The target is a transposase IS200-like domain-containing protein from Candidatus Buchananbacteria, possibly a single domain of the full protein.

Target sequence: MANKKDPHRPPHLLRDETYYFITSRTLDGPRYFNSPEKKKMLIEIINKALKKCNFSCQNWVVLDNHYQLIIYVKESKNLGDFIKSINGASARMVNKIDKVKGRKIWYQYWDKCLEGESDFWTHVNYNHYNPVKHGYVNKMEDYEFSSYREYLKRYGKEFMDEYFEIYPVRLVGFDD

Starting nanobody sequence: EVQLVESGGGLVQAGGSLRLSCVASGINFYGSLMAWYRQPPGNERDWVATIGIRRKQYADSVKGRFTVSRDNAKNTLYLQMNSLEPEDTATYYCWDEFRRIWGQGTLVTVSS

The two are predicted to dock like this:
């Protein structure tokens, strides 16, 4: 049932004190967040929402037309408001920057409660590889708008390469 | 219920050695990403070492002196500390990265 493309998804069973994988995409895929300034603005909005909801972000990537997060969710009742605040504020700000009125930015988001350590690391690698998958860069370390450089600093290159091999991105059931 | 219990701390003279243990219960220990942190008196917790499935990594301040290891059959994480210095004085904690769980800590005091 995970990762079905269905614009009308049934409600998910929400769990507290665990990790969620979040992805949110622009309506029909336009690259509205196609500059460093727009990506930094989106990152700032995400950080504000994390603080407000008392969530912490373990892993992230921001691309031109979607963002993907792994967050630790203390109280799952706040998850909908978290995503709504990000998408609402970022849509208003990017439309203001582009001097456009009435443009719908976001289409749908997907959330998945991560099941165990293998699922967690597979999705970490999925997010970090996403800019390579979509042709933004040739190497994960060359993309500024992801958590990969933070992971490199924390764990080192050899460790990250080992975990990428052990938990390959092909195990993710979600394809963006 | 996951729990982490550290042991092996104590008083040791500079230049000495000590081995810390962290026993994990309520988890499948194999494949867990585990770490040691330490909190010097009056300071924040500092990262010391991380062990994954096959790789180990160390803070620069402990490289060559400390060795992290695991015994998966006993669900136990170890920190072997050699050539101890007074600056190594701290409460040492084990950490489960995925489950975000700290142990209660074990105090190491290195006297000159």

The site was mainly helical, mixing aromatic target residues (Phe120, Trp121, Tyr155, Phe159, Tyr163) with charged ones (Glu117, Arg154, Glu158, Glu162), and also included Tyr19, Gln58 and Tyr72 on strands. All structures were computed, and every outcome is a prediction from the modeled interface, not a measurement.

Both chains are numbered sequentially, without an antibody numbering scheme. Edited residues belong to the nanobody and their contact partners to the target. Each variant was made from, and compared with, the best design at that point, called the parent sequence.

## Variant 1

S32T+I53G added a methyl group in CDR1 and removed a side chain in CDR2. The starting nanobody had no reliable placement on the target, so its residues had no assignable contacts. The variant scored level with the parent sequence and was not kept. Thr32 hydrogen-bonded to and rested against Glu117, while Gly53 only grazed Glu162, Tyr163 and Ile166.

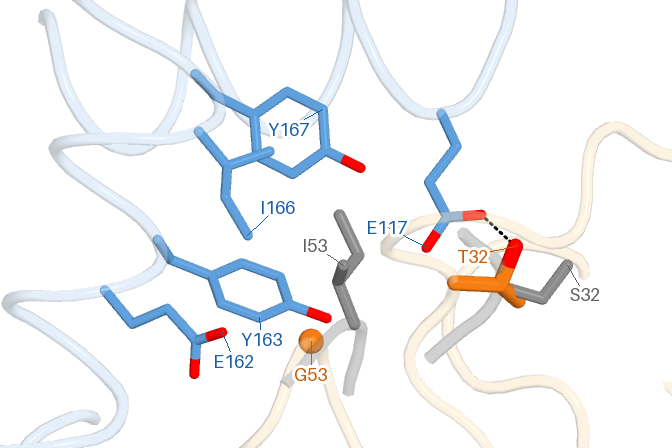
S32T+I53G near target Glu117, Glu162, Tyr163 and Ile166, with old side chains in gray, new ones in orange and target residues in blue. Only one of the repeated predictions is pictured each time, with dashes for its possible hydrogen bonds; only those that persist from model to model count as bonds in the text.

## Variant 2

R100S replaced a long, positive CDR3 side chain with a short, polar one. It scored below the parent sequence. The binding mode remained uncertain, leaving no contacts to explain the drop.

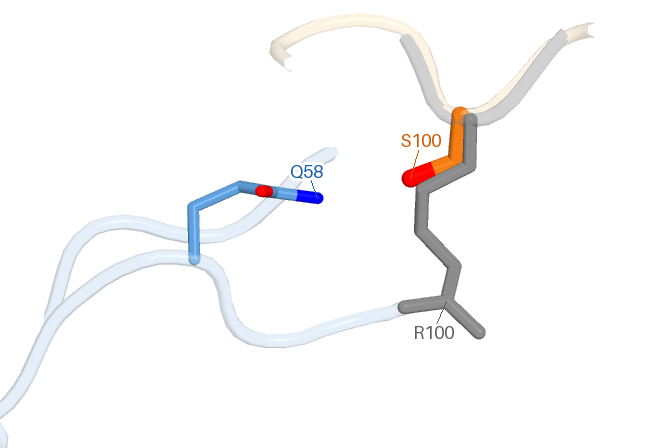
R100S near target Gln58, with the old binder laid onto the new pose.

## Variant 3

L33F put an aromatic ring in place of a CDR1 leucine. This variant scored below the parent sequence and found no dependable placement. The ring may have been too bulky.

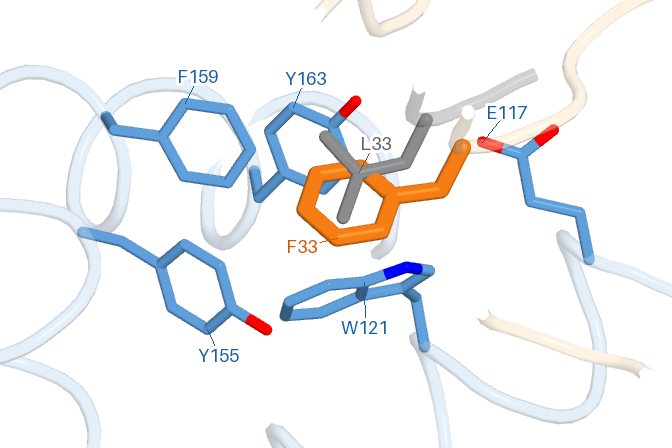
L33F with target Trp121, Phe159 and Tyr163.

## Variant 4

R54E reversed a charge in CDR2. The result scored below the parent sequence, again without a settled binding mode. Repulsion from the site's glutamates was a possible cause.

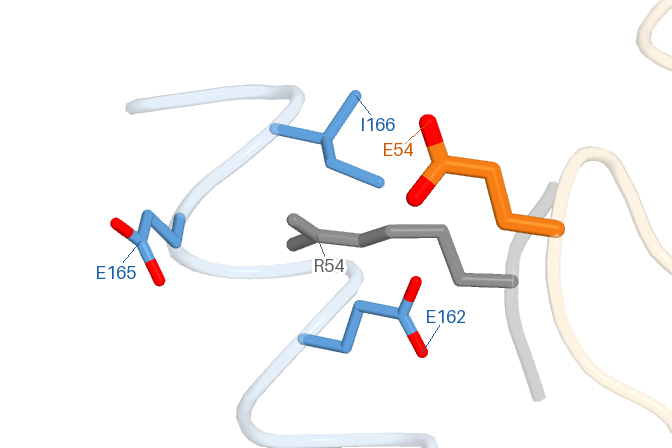
R54E with target Glu162, Glu165 and Ile166.

## Variant 5

S32A+R100T removed a CDR1 hydroxyl and the CDR3 arginine at position 100. The pair scored below the parent sequence and could not be placed reliably. Both replacements of Arg100 had now accompanied a decline, hinting that the arginine was useful.

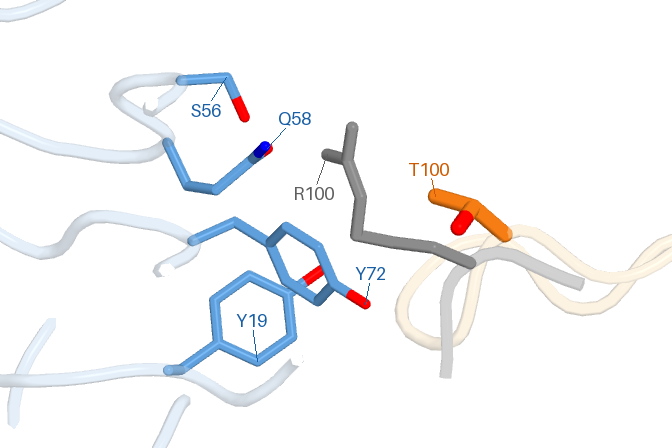
R100T with target Tyr19, Gln58 and Tyr72.

## Variant 6

L33V shortened the CDR1 leucine, whose contacts were still undefined. It scored above the parent sequence and replaced it. In a now well-defined complex, Val33 nestled against Trp121, Phe159 and Tyr163, and its backbone hydrogen-bonded to Glu117. A compact, β-branched side chain probably fitted this aromatic cluster better than leucine or phenylalanine.

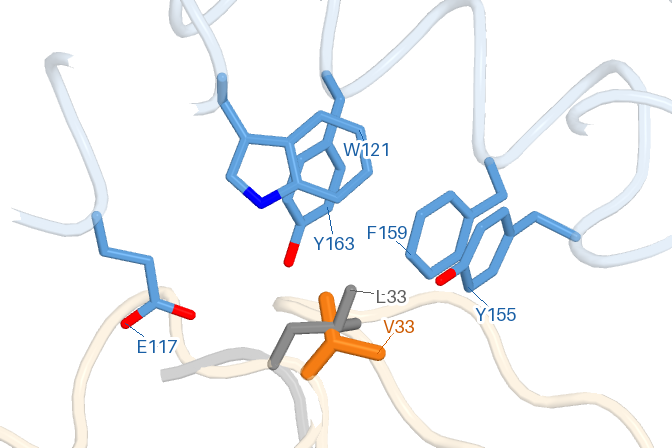
L33V with target Glu117, Trp121, Phe159 and Tyr163.

## Variant 7

I53M+E97D altered CDR2 and CDR3. Ile53 had lain against Tyr163 and Ile166, with a backbone hydrogen bond to Tyr163. Glu97 had formed a salt bridge with Arg154 and both hydrogen-bonded to and packed against Tyr155. The variant scored far below the parent sequence, and its placement became uncertain. Methionine's flexibility or aspartate's shorter reach could have been responsible.

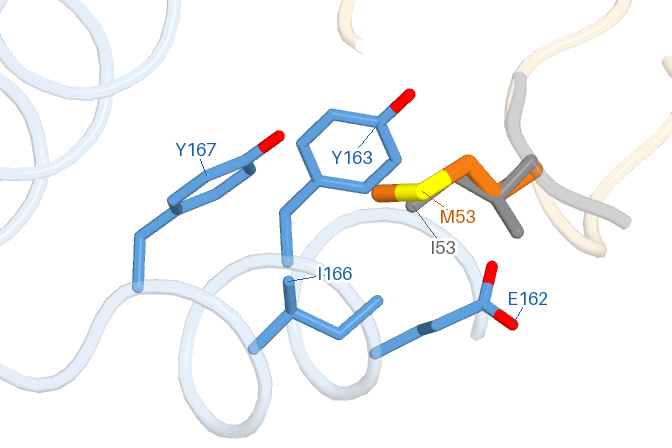
I53M near target Tyr163 and Ile166, with the variant laid onto the earlier design's pose.

## Variant 8

V33I+I53V enlarged the residue in the target's aromatic cluster and trimmed the one against Tyr163 and Ile166. It scored about even with the parent sequence, which was retained. Ile33 additionally reached Tyr155 but lacked the backbone bond to Glu117, and Val53 kept the isoleucine's contacts. Both positions seemed to tolerate either β-branched residue, although opposing effects could have cancelled.

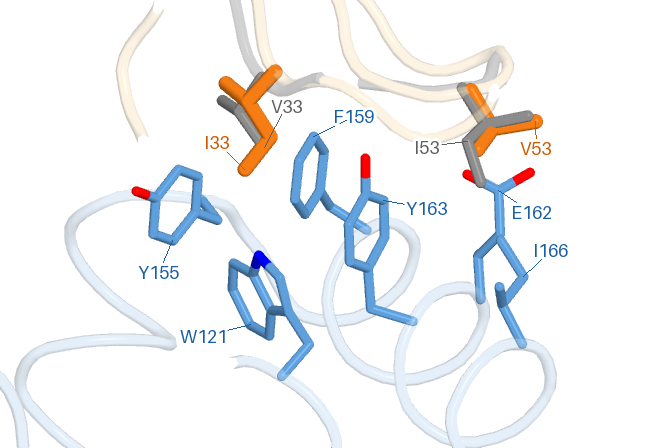
V33I+I53V with target Trp121, Tyr155, Phe159, Tyr163 and Ile166.

## Variant 9

R55T replaced a CDR2 arginine that leaned on Glu158 and Phe159 and formed a salt bridge with Glu158. Scoring above the parent sequence, this variant was carried forward. Thr55 kept the packing without the salt bridge. The charge pair may have been worth less than the cost of holding a long, flexible side chain in place.

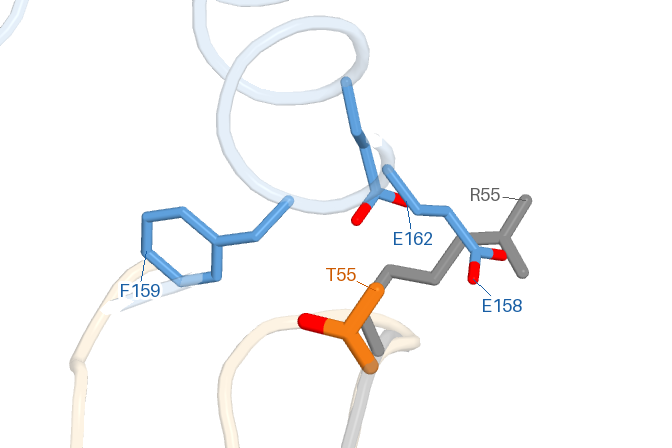
R55T with target Glu158, Phe159 and Glu162.

## Variant 10

V33I+E97L changed the valine against Trp121, Phe159 and Tyr163 and the glutamate bonded to Arg154 and Tyr155. The combination scored below the parent sequence. Ile33 preserved the aromatic contacts, whereas Leu97 still touched Tyr155 but made neither polar bond. Losing those bonds was the likelier cause, though neither edit was tested alone.

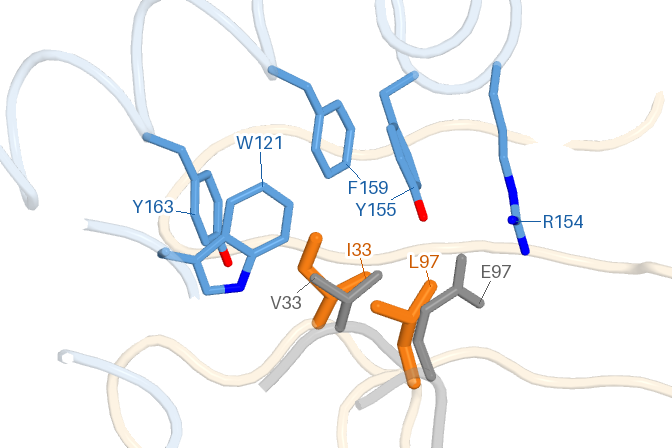
V33I+E97L with target Trp121, Arg154, Tyr155, Phe159 and Tyr163.

## Variant 11

R99P+R100N replaced both CDR3 arginines. Arg99 had paired with Glu117, and Arg100 had hydrogen-bonded to Gln58 and rested on Tyr72. The variant scored far below the parent sequence and had no reliable binding mode. Besides the loss of these contacts, proline may have distorted the loop.

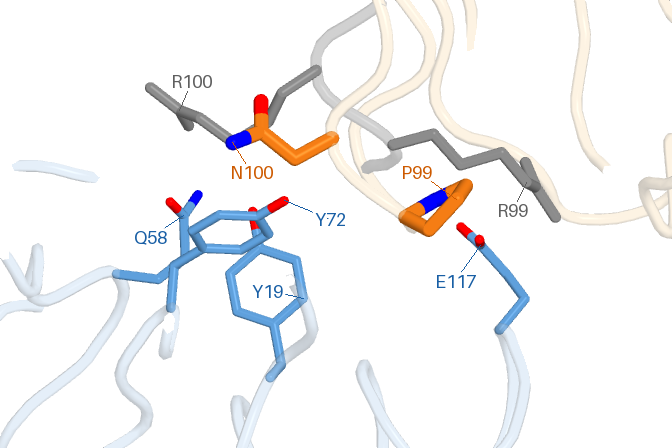
R99P+R100N with target Tyr19, Gln58, Tyr72 and Glu117.

## Variant 12

G52Y placed a large ring where a CDR2 glycine had just brushed Phe159 and Tyr163. It scored far below the parent sequence, and the complex was no longer well defined. There was probably no room for tyrosine so near the target helix.

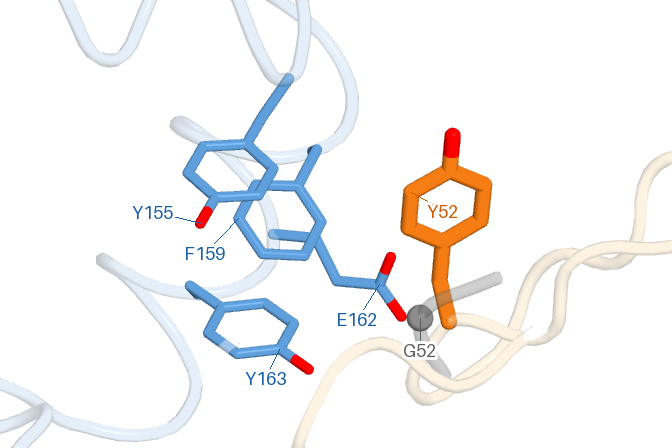
G52Y with target Tyr155, Phe159, Glu162 and Tyr163.

## Variant 13

G31I added a side chain to a CDR1 glycine whose backbone hydrogen-bonded to Tyr163. The variant scored on a par with the parent sequence and was set aside. Ile31 lacked that bond and only skimmed Glu117, Tyr163 and Tyr167, suggesting a permissive position at the rim.

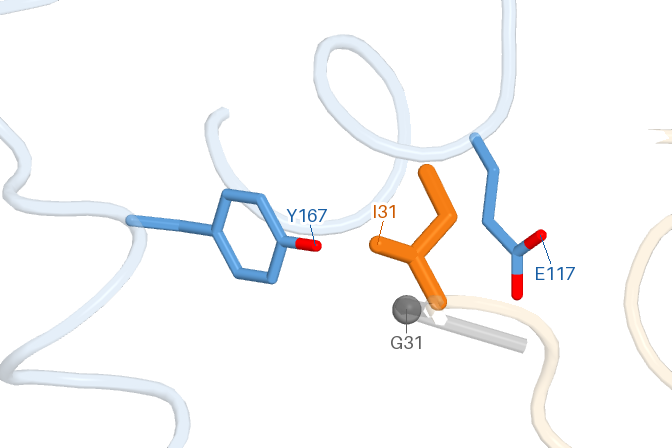
G31I with target Glu117 and Tyr167.

## Variant 14

Y30K+Q57V replaced a CDR1 tyrosine with no persistent target contact and a CDR2 glutamine that lay on Tyr155 and hydrogen-bonded to the backbone of Arg154 and Tyr155. It scored far above the parent sequence and took its place.

Lys30 made no lasting contact either, and Val57 kept only the packing on Tyr155. Nanobody Thr55 gained a backbone hydrogen bond to Glu162, while Gly31 lost its bond to Tyr163. Valine may have suited the tyrosine ring and let CDR2 settle, or lysine may have complemented the acidic site from a distance. The two effects could not be separated.

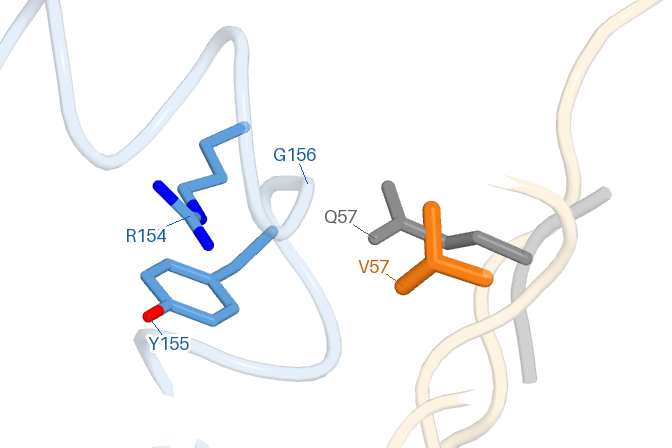
Q57V with target Arg154, Tyr155 and Gly156.

## Variant 15

F29I+G31E changed two CDR1 residues: Phe29 had no stable target contact, and Gly31 lightly touched Glu117, Tyr163 and Tyr167. The pair scored above the parent sequence and was adopted. Neither new residue added contacts of its own. Elsewhere in the nanobody, Ser32 gained a hydrogen bond to Glu117, framework Trp47 came to rest on Arg154, and Arg99 lost its salt bridge with Glu117. The benefit was possibly indirect, arising from a shift in the loop.

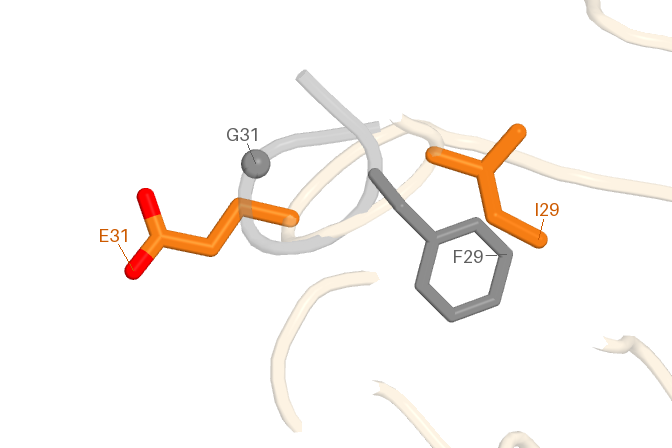
F29I+G31E, with no target residue close enough to be drawn.

## Variant 16

S32K+E97D replaced the serine hydrogen-bonded to Glu117 and the glutamate that bonded to and packed against Tyr155. This variant scored below the parent sequence. Lys32 touched Glu117 without bonding to it, and Asp97 kept its hydrogen bond but lost the packing. Nanobody Arg99 regained its salt bridge with Glu117, while Ile53 lost contact with Tyr167. Side-chain fit apparently mattered more than an added charge pair.

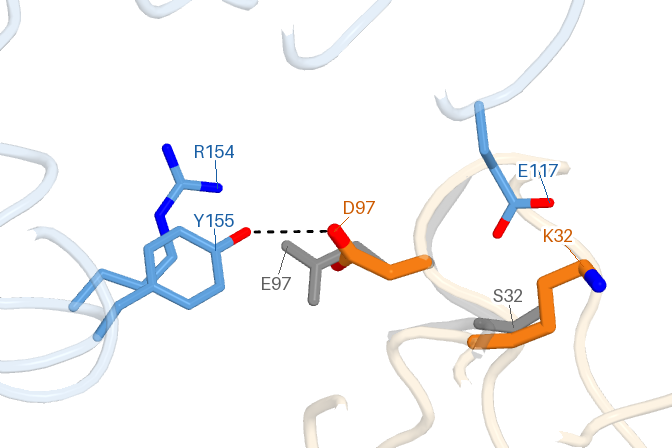
S32K+E97D with target Glu117, Arg154 and Tyr155.

## Variant 17

E31M+F98T changed the peripheral CDR1 glutamate and a CDR3 phenylalanine that sat against Tyr19, Gly116, Glu117 and Phe120, with a backbone hydrogen bond to Tyr19. Together the edits scored below the parent sequence. Met31 remained marginal. Thr98 kept the backbone bond and added a hydrogen bond to Glu117, but no longer packed on Tyr19 or Gly116, and nanobody Ser32 lost its bond to Glu117. The missing ring was the more plausible cause.

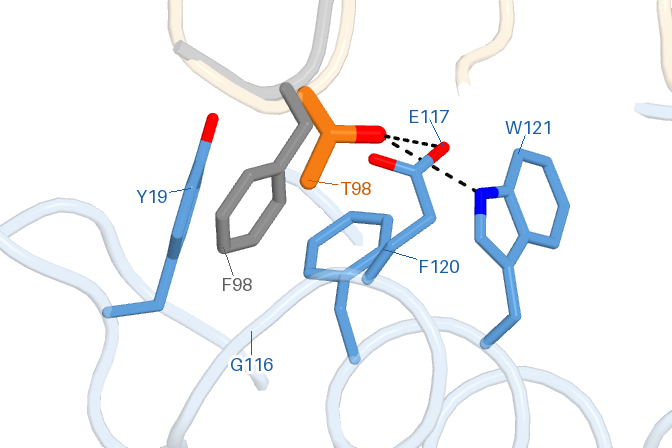
F98T with target Tyr19, Gly116, Glu117 and Phe120.

## Variant 18

I53L+V57A altered the CDR2 isoleucine against Tyr163, Ile166 and Tyr167 and the valine against Tyr155. It scored far below the parent sequence. Leu53 kept the backbone bond to Tyr163 but no longer reached Tyr167, Ala57 had no lasting contact, and nanobody Trp47 came away from Arg154. Weaker packing at both positions may have loosened CDR2.

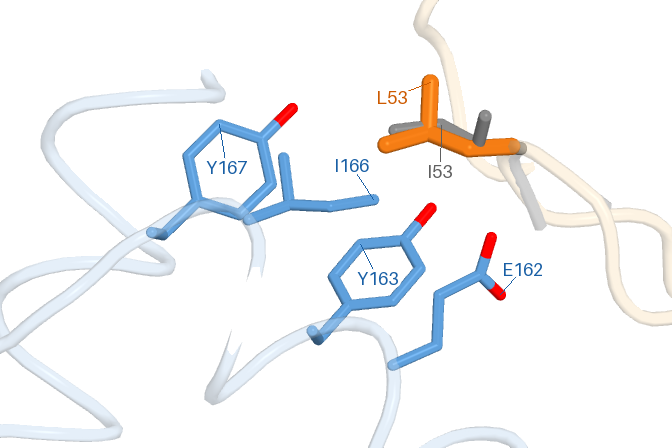
I53L with target Glu162, Tyr163, Ile166 and Tyr167.

## The best design

Variant 15 was the best overall, carrying F29I+Y30K+G31E+L33V+R55T+Q57V. It scored far above the starting nanobody, and its interface was predicted with confidence.

Final sequence: EVQLVESGGGLVQAGGSLRLSCVASGINIKESVMAWYRQPPGNERDWVATIGIRTKVYADSVKGRFTVSRDNAKNTLYLQMNSLEPEDTATYYCWDEFRRIWGQGTLVTVSS

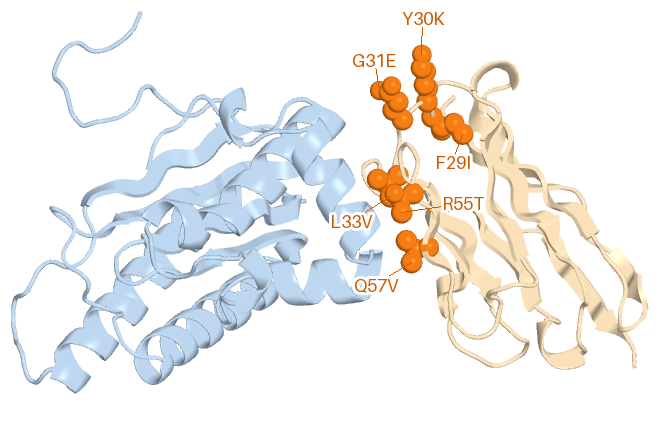
The whole final complex, with the target in pale blue, the nanobody in pale orange and side chains that differ from the start as orange spheres.

## What the target wants from a binder

The predictions favored compact, β-branched nanobody residues against the target's aromatic helical surface: Val33 on Trp121, Phe159 and Tyr163; Ile53 on Tyr163, Ile166 and Tyr167; Thr55 on Glu158 and Phe159; and Val57 on Tyr155. Of these choices, only Val33 and Thr55 were supported by single edits.

In CDR3, they favored keeping Glu97 at target Tyr155, the ring of Phe98 against Tyr19 and Phe120, and Arg100 along Tyr19 and Tyr72. Hydrogen bonds completed the modeled interface, running from nanobody Ser32 to Glu117, from Tyr37 and Thr50 to Arg154, and from the Arg54 backbone and Thr55 to Glu162. Position 31 accepted varied side chains.

The predictions disfavored large rings at nanobody positions 33 and 52 and an acidic residue at 54. Less certainly, because the edits came in pairs, they disfavored proline at 99, alanine at 57, leucine or methionine at 53, and shortening or neutralizing Glu97. Salt bridges were a poor guide to predicted binding, since those to target Glu158 and Glu117 were each lost in a variant that scored above its parent sequence.